# Side-chain replacements in a minibinder against bacterial 3-isopropylmalate dehydratase

The target was bacterial 3-isopropylmalate dehydratase.

Target sequence: MKTEITGRVIKLGDNIDTDIIIPTQYMTLPSIKEMCQFAFSPLRPDLVKIVRPGDIMVAGKNFGCGSSREQAPEILKELGFVAVVAKSFARIFYRNAMNNGLLVVQSPQLCDTATEGKMISIDLRKNRIPENLLAMLEAGGLVNYYKQLNARGKSGLDAGGNT

Starting binder sequence: SDEEDAAIDAALDELEKDLARELFRLFRRVRRESPRELRRARRRIRRRYRRRARREFPPEIVDEVDALIENILNRGFRAFIRDLRRR

Here is the predicted structure of the unmutated complex.
Amino acid sequence: MKTEITGRVIKLGDNIDTDIIIPTQYMTLPSIKEMCQFAFSPLRPDLVKIVRPGDIMVAGKNFGCGSSREQAPEILKELGFVAVVAKSFARIFYRNAMNNGLLVVQSPQLCDTATEGKMISIDLRKNRIPENLLAMLEAGGLVNYYKQLNARGKSGLDAGGNT
Amino acid sequence: SDEEDAAIDAALDELEKDLARELFRLFRRVRRESPRELRRARRRIRRRYRRRARREFPPEIVDEVDALIENILNRGFRAFIRDLRRR
Repeated sequence: MKTEITGRVIKLGDNIDTDIIIPTQYMTLPSIKEMCQFAFSPLRPDLVKIVRPGDIMVAGKNFGCGSSREQAPEILKELGFVAVVAKSFARIFYRNAMNNGLLVVQSPQLCDTATEGKMISIDLRKNRIPENLLAMLEAGGLVNYYKQLNARGKSGLDAGGNT
Repeated sequence: SDEEDAAIDAALDELEKDLARELFRLFRRVRRESPRELRRARRRIRRRYRRRARREFPPEIVDEVDALIENILNRGFRAFIRDLRRR
């Protein structure tokens, strides 16, 4: 995996909850792709029209608060975000994102300097992301990671080093 | 506190690892889609990990751990069923 990720910033504020990411009323749609059309509709409905593959979402405190939804990180990935940088994350959202192969980075410094429409770079080593988590992200999430390990005949490798 | 958060995160890491391993042990055994058998296996695994959550985590975060367990189950079973149907 690259040690650095570069992308254009789409910037949001604090308390971006999962109802903002995908409102409950659209959870009955049959696919993530269809749900994406309504992503962020309560706060920034134009976001789905301007986002590009490779963009980085930058937000404030408490990203992913509210009810737990595995669809939220899937929608962010489907929209093309390669990472979310926030000042802080709700614990369960952080884990759901990583388990679904979406890079999430807590960095108040990046958040304070990032400007909508400008490029930023995330140094994965400086942000202390362990090598096993990087491998999990490259595999596309926790389930895919262990599926790949099991296919190679190595069950439960150094997964205990998830910290 | 930072110490409590670190302990919670470590326990979550172990739970996630163990749950993922258990799912793939099950998925290796299953040769064809049987919705009834898959639902029963999912319920059995859910019960086991929810009991573990109550045993290993503070009561105030058990609902969060339950949600994490459910999300891993949803994603794992969906991926497995997709793989079966591609055969």

Structures and outcomes alike were computed, not measured in an assay.

## Trial 1: L to I at position 12, K to I at 17, N to S at 74, R to I at 75

The binder's L12 lay against target R91 and R95, K17 against Y146, and N74 against E70. Its R75 paired with target E74 and hydrogen-bonded to N100, though close to the positive K77.

With these replacements installed, the design was predicted to be an inferior binder. I12 kept only R95, I75 kept only N100, and I17 and S74 merely grazed their partners. Thinner contact at several sites probably added up.

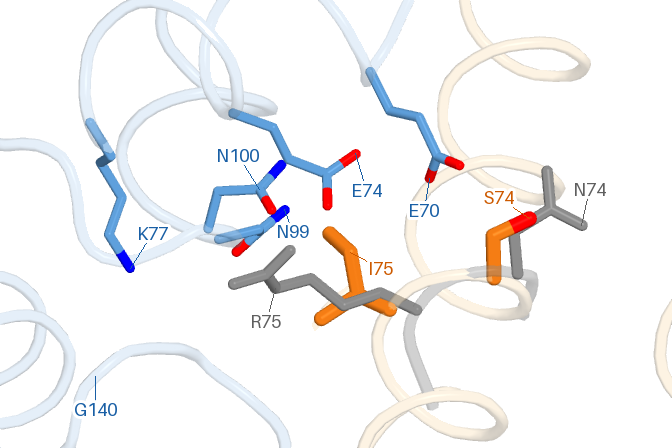
R to I at position 75 and N to S at 74, with old side chains gray, new ones orange, and target residues, including E70, E74 and N100, blue. The close-ups each come from a single predicted structure, whose polar contacts are dashed; the text follows the consensus of the predictions, so the two can differ.

## Trial 2: L to D at position 12, K to S at 17, R to F at 21, E to R at 64

Binder L12 rested on target R91 and R95, K17 and R21 on Y146, and E64 on I92. Under these replacements, predicted affinity fell steeply. No reliable bound arrangement emerged, so contacts could not explain the loss.

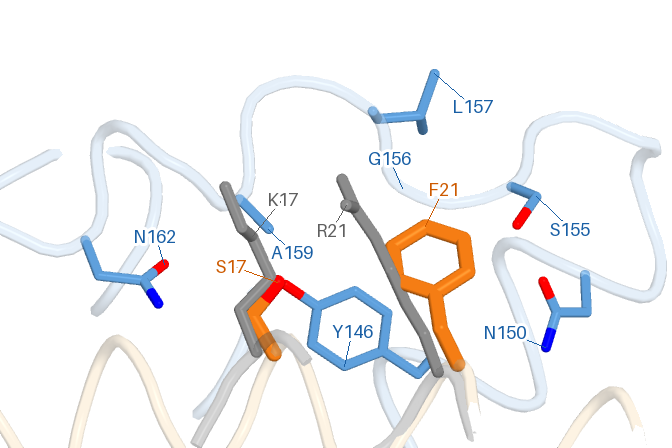
R to F at position 21 and K to S at 17, overlaid on the earlier pose near target Y146 and L157.

## Trial 3: A to R at position 7, A to S at 79

Neither alanine had a steady partner on the target. All told, the variant was predicted to bind more strongly, and both replacements were carried forward. R7 still had no steady contact, but S79, on helix 3, hydrogen-bonded to target K147. A small hydroxyl within reach of that amine was the likelier cause, though it was not tested alone.

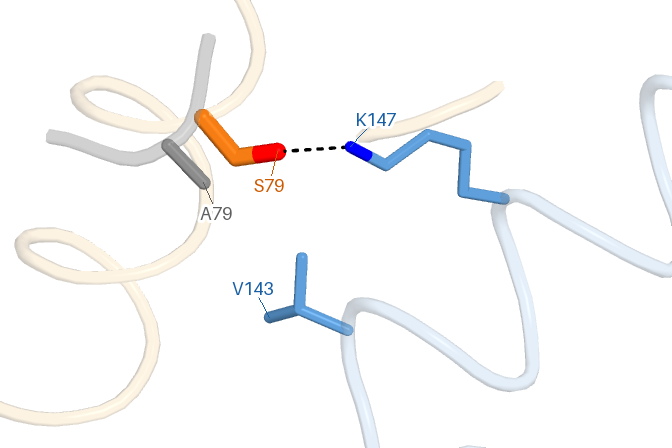
A to S at position 79, beside target V143 and K147.

## Trial 4: L to K at position 12, E to A at 16, F to Y at 24, E to R at 64

Binder L12 touched target R91 and R95, E16 bonded to R95 and N99, F24 covered V143, Y146, K147 and N150, and E64 met I92. Basically, these replacements pushed predicted binding far downward. The binder could not be placed confidently. Removing two acids and adding two bases plausibly suited the target's arginines poorly.

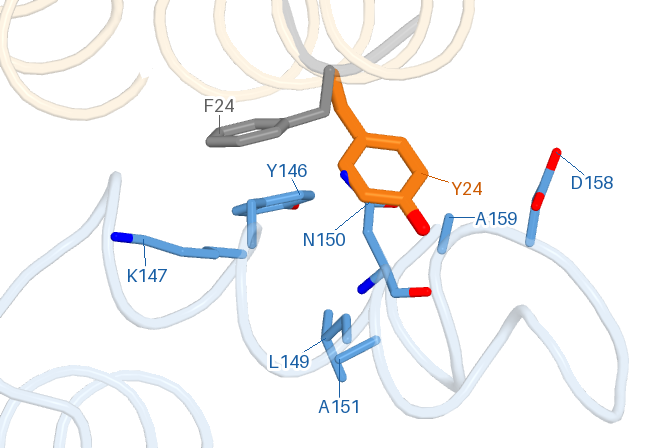
F to Y at position 24, overlaid on the earlier pose near target Y146, K147 and N150.

## Trial 5: E to Q at position 16, N to S at 74, R to I at 75

Binder E16 formed a salt bridge with target R95 and a hydrogen bond with N99. N74 touched target E70, and R75 bonded to E74 and N100. Against the best design so far, this variant showed a large loss in predicted affinity.

Q16 kept the hydrogen bond but, being neutral, lost the salt bridge. S74 hardly reached E70, while I75 settled on target N99, N100 and V143. Binder D9 and R78 also lost their bridges to R95 and E70, suggesting a broadly weakened charge network.

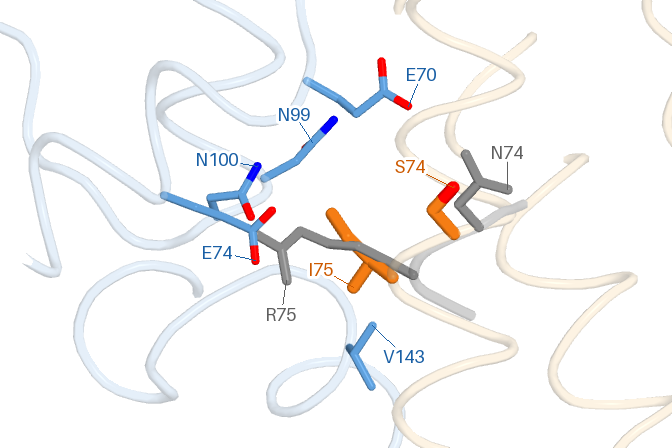
R to I at position 75 and N to S at 74, near target E70, E74 and N100.

## Trial 6: L to Y at position 12, E to W at 16, R to A at 75

Binder L12 and E16 both engaged target R95, while R75 held E74 and N100. With these replacements, the model gave a far inferior binder and no dependable pose. Two bulky aromatics may have crowded R95 while depriving it of an acidic partner.

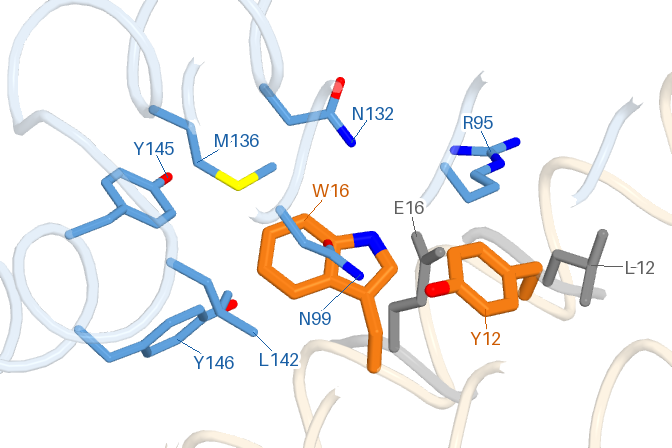
E to W at position 16 and L to Y at 12, near target R95, N99 and L142.

## Trial 7: I to S at position 8, E to Y at 64, L to Q at 68

Binder I8 leaned on target R91, E64 on I92, and L68 on I92 and R95. Under these replacements, computed affinity dropped sharply, and the docking became uncertain. Polar groups at 8 and 68 probably made poor partners for I92 and the arginines' hydrocarbon stems.

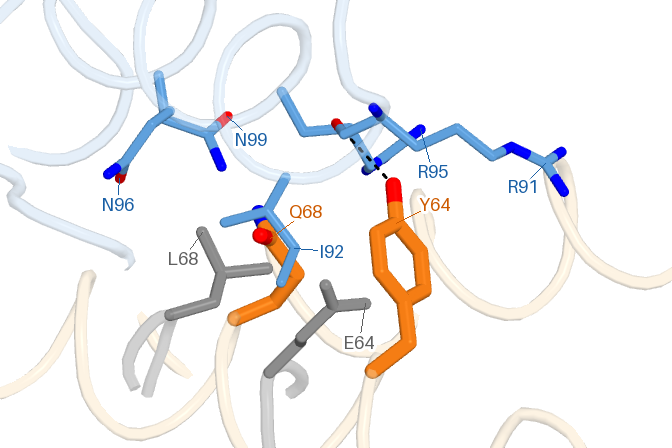
E to Y at position 64 and L to Q at 68, near target I92 and R95.

## Trial 8: I to E at position 8, E to Y at 16, R to L at 21, A to L at 67

Binder I8 contacted target R91, E16 held R95 and N99, R21 lay on Y146, and A67 brushed S68. All told, the variant was expected to bind much more weakly. Without a trustworthy pose, losing the charge of E16 was only one plausible cause.

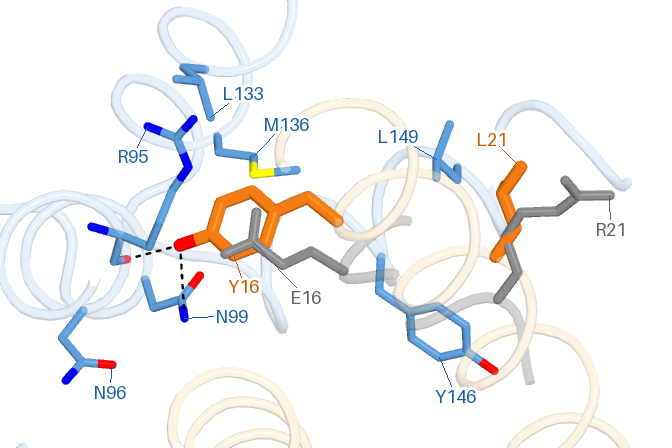
E to Y at position 16 and R to L at 21, with target R95, N99 and Y146.

## Trial 9: L to W at position 12, E to L at 16, A to I at 20

Along binder helix 1, L12 met target R91 and R95, E16 met R95 and N99, and A20 met L142 and Y146. These replacements drove predicted binding steeply downward, leaving no convincing complex. Extra hydrophobic bulk apparently could not substitute for fit and charge pairing around R95.

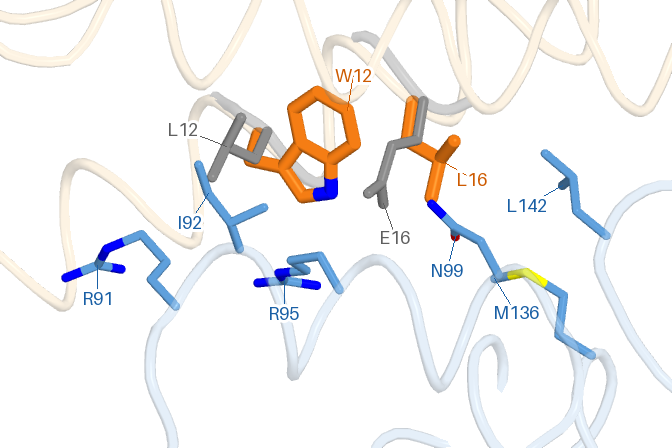
E to L at position 16 and L to W at 12, near target R91, R95 and N99.

## Trial 10: L to K at position 12, G to E at 76

Binder L12 sat against target R91 and R95, and G76 just reached V143. This variant registered a large loss in computed affinity. The binder docked differently, with K12 hydrogen-bonding to the backbone of target G66 and E76 finding no steady partner. Repulsion between the lysine and the arginines may have displaced it.

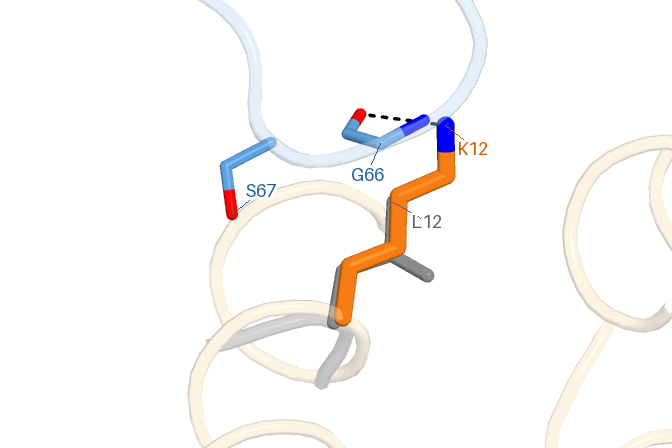
L to K at position 12 near target G66 and S67, with the old binder overlaid on the new pose.

## Trial 11: K to E at position 17, Y to F at 49, A to G at 67, R to L at 75

Binder K17 and A67 grazed target Y146 and S68, Y49 on helix 2 had no steady contact, and R75 bonded to E74 and N100. With these replacements installed, the design was predicted to be a roughly equivalent binder, and it was not kept.

E17 rested on Y146, F49 and G67 changed little, and L75 lay against target N99 and N100. The salt bridge at 75 therefore seemed dispensable, perhaps because leucine's packing compensated.

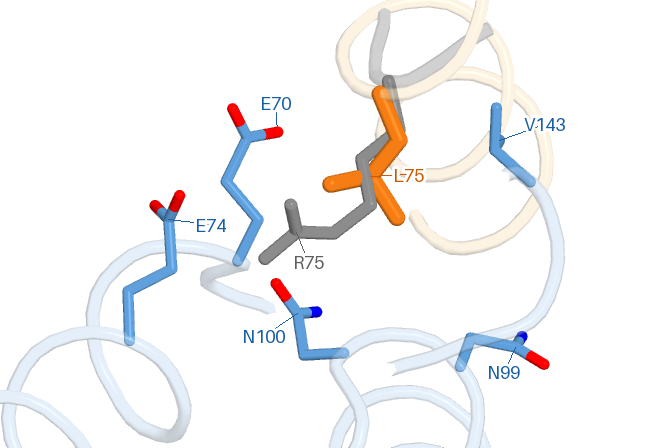
R to L at position 75, near target E74, N99 and N100.

## Trial 12: A to M at position 20, L to Y at 26, R to L at 75

Binder A20 touched target L142 and Y146, L26 had no steady partner, and R75 still held E74 and N100. Under these replacements, predicted affinity moved upward, and all three were carried forward.

M20 reached target V143 as well as L142 and Y146, L75 again lay on N99 and N100, and Y26 made no lasting contact. Binder L12 and F24 gained target I92 and L157, although R21 left Y146 and R78 lost its bridge to E70. Since L75 had also appeared in a neutral variant, flexible methionine filling a hydrophobic patch was the likeliest contributor.

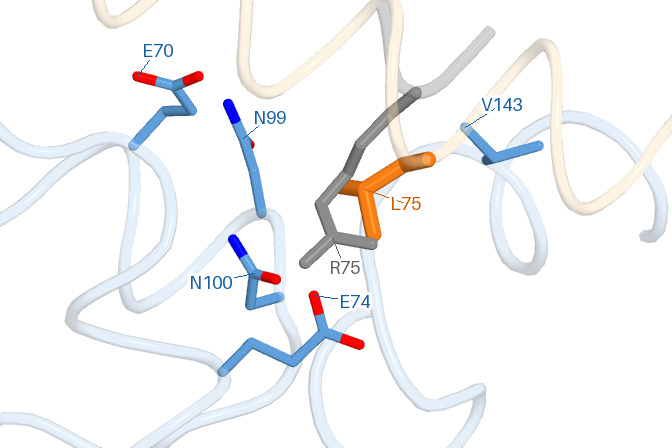
R to L at position 75, with target N99, N100 and V143.

## Trial 13: I to L at position 8, L to R at 68

Binder I8 rested on target R91, and L68 on I92 and R95. Overall, the variant bound far more weakly in the prediction. L8 scarcely reached R91, while R68 left I92 and brought its positive charge beside R95, which lost its salt bridge to binder D9. Repulsion at that central arginine probably did much of the damage.

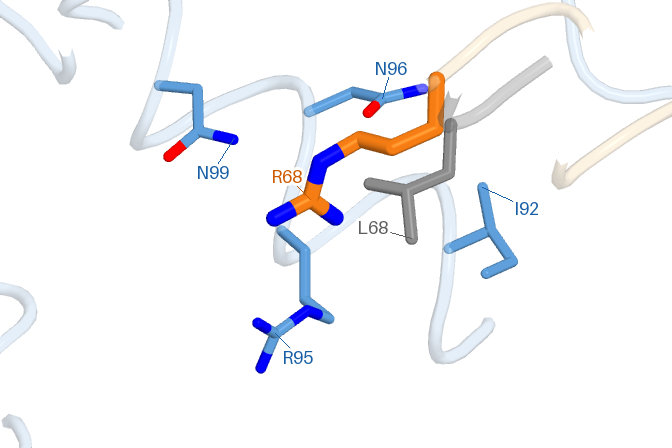
L to R at position 68, beside target I92 and R95.

## Trial 14: I to V at position 8, M to L at 20, A to L at 67, D to Q at 83

Binder I8 met target R91, M20 spanned L142, V143 and Y146, A67 touched S68, and D83 paired with K147. Basically, this set pushed modelled binding far downward.

V8 kept R91, but L20 missed V143, L67 only skimmed target residues 67 to 69, and Q83 lost the salt bridge. Shorter reach at 20 and lost charge at 83 may both have mattered.

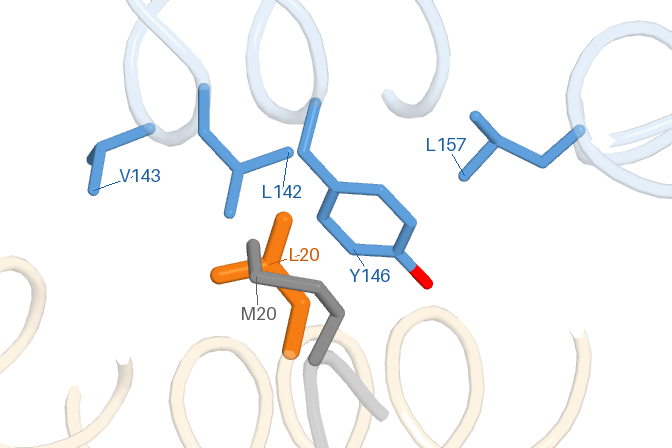
M to L at position 20, near target L142, V143 and Y146.

## Trial 15: D to E at position 18, E to Q at 64, L to P at 68, D to N at 83

Binder D18 had no steady contact, E64 and L68 shared target I92, L68 also met R95, and D83 paired with K147. The computed result was a large loss in affinity.

E18 remained unengaged and Q64 kept I92, but P68 lost R95 and N83 gave up the salt bridge. Proline, lacking a backbone amide hydrogen, may also have distorted helix 3.

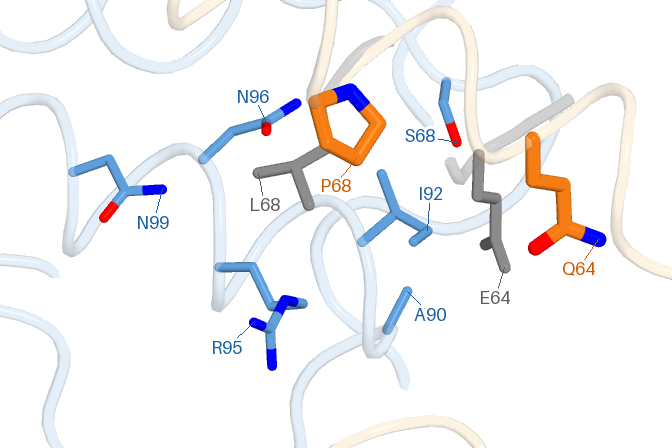
L to P at position 68 and E to Q at 64, near target I92 and R95.

## Trial 16: L to K at position 12, R to A at 25, A to G at 67

Binder L12 nestled among target R91, I92 and R95, R25 touched T163, and A67 touched S68. With these replacements, the design was predicted to be a much poorer binder, with no settled placement. As in the earlier variants with K12, a positive charge beside two arginines was the main suspect.

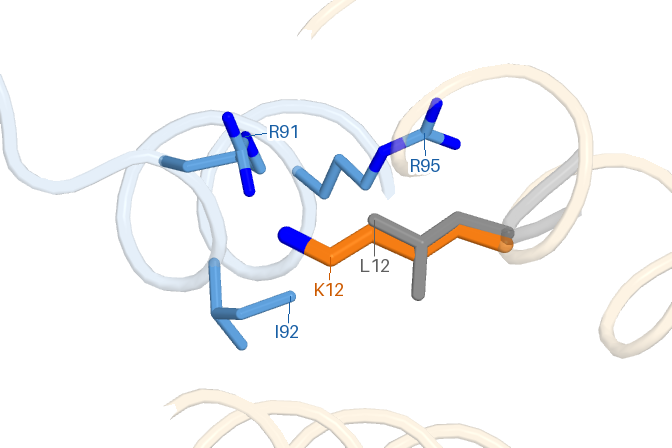
L to K at position 12, overlaid on the earlier pose near target R91, I92 and R95.

## Trial 17: M to F at position 20, F to L at 24, R to I at 78

Binder M20 covered target L142, V143 and Y146, F24 spanned Y146, K147, N150 and L157, and R78 paired with E74. Under these replacements, predicted affinity fell a long way.

F20 kept methionine's partners, but L24 retained only Y146 and I78 lost steady contact. Binder I72 also came off L142. The contacts pointed mainly to the missing ring at 24 and charge at 78, without clearing F20.

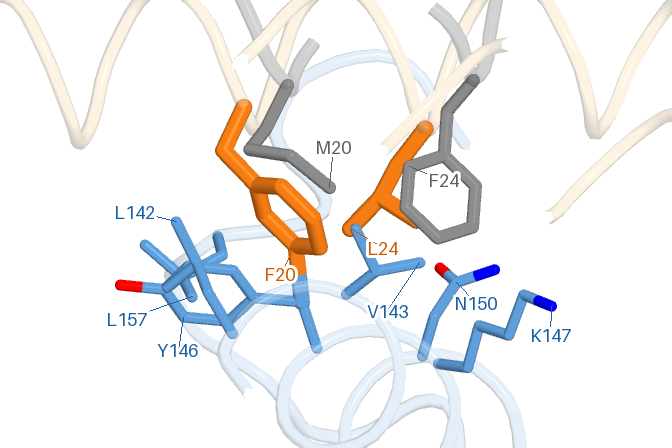
M to F at position 20 and F to L at 24, near target L142, Y146 and K147.

## Trial 18: K to R at position 17, R to H at 21, E to D at 64, A to G at 67

Binder K17 grazed target Y146 and L157, while R21 touched L157 and N162 and hydrogen-bonded to the L157 backbone. E64 rested on target I92, and A67 on S68. All told, the variant was predicted to bind more strongly, and all four replacements were kept.

H21 stayed against L157 but bonded to the backbone of target S155. D64 kept I92, R17 brushed Y146, and G67 brushed S68 and N96. Compact histidine may have fitted the target loop better, but these modest shifts did not clearly explain the gain.

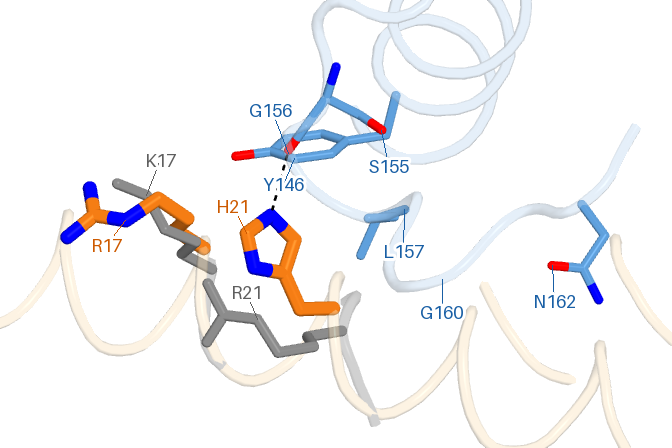
R to H at position 21 and K to R at 17, near target Y146, S155 and L157.

## The resulting design and what the predictions favored

The best design overall combined the replacements of trials 3, 12 and 18, and was predicted to bind far better than the start, with a confidently modelled interface.

Final binder sequence: SDEEDARIDAALDELERDLMHELFRYFRRVRRESPRELRRARRRIRRRYRRRARREFPPEIVDDVDGLIENILNLGFRSFIRDLRRR

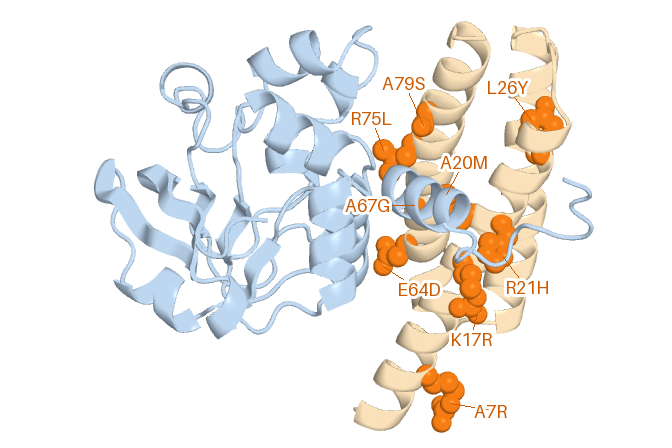
The final complex, with the target pale blue, the binder pale orange, and side chains that differ from the start as orange spheres.

Helices 1 and 3 carried the interface, and because replacements always came in groups, the preference at each position remained an inference. Around target R91, I92 and R95, the predictions favored binder acids at 5, 9, 13 and 16 to pair with the arginines, and aliphatic I8, L12 and L68 to cover the nonpolar surface. Every variant that replaced I8, L12, E16 or L68 fared worse.

Across target L142, V143, Y146, K147 and the loop around L157, they favored methionine at binder position 20, phenylalanine at 24, and a hydrogen-bonding histidine at 21. Serine at 79 and an acid at 83 suited target K147. Elsewhere on helix 3, leucine served at 75 against target N99 and N100, with arginine at 78 for E74, an acid at 64 and a small residue at 67.

The predictions argued against positive charge at binder positions 12, 64 or 68, aromatics at 12 or 16, neutralizing E16 or D83, shrinking F24, and proline at 68 within helix 3.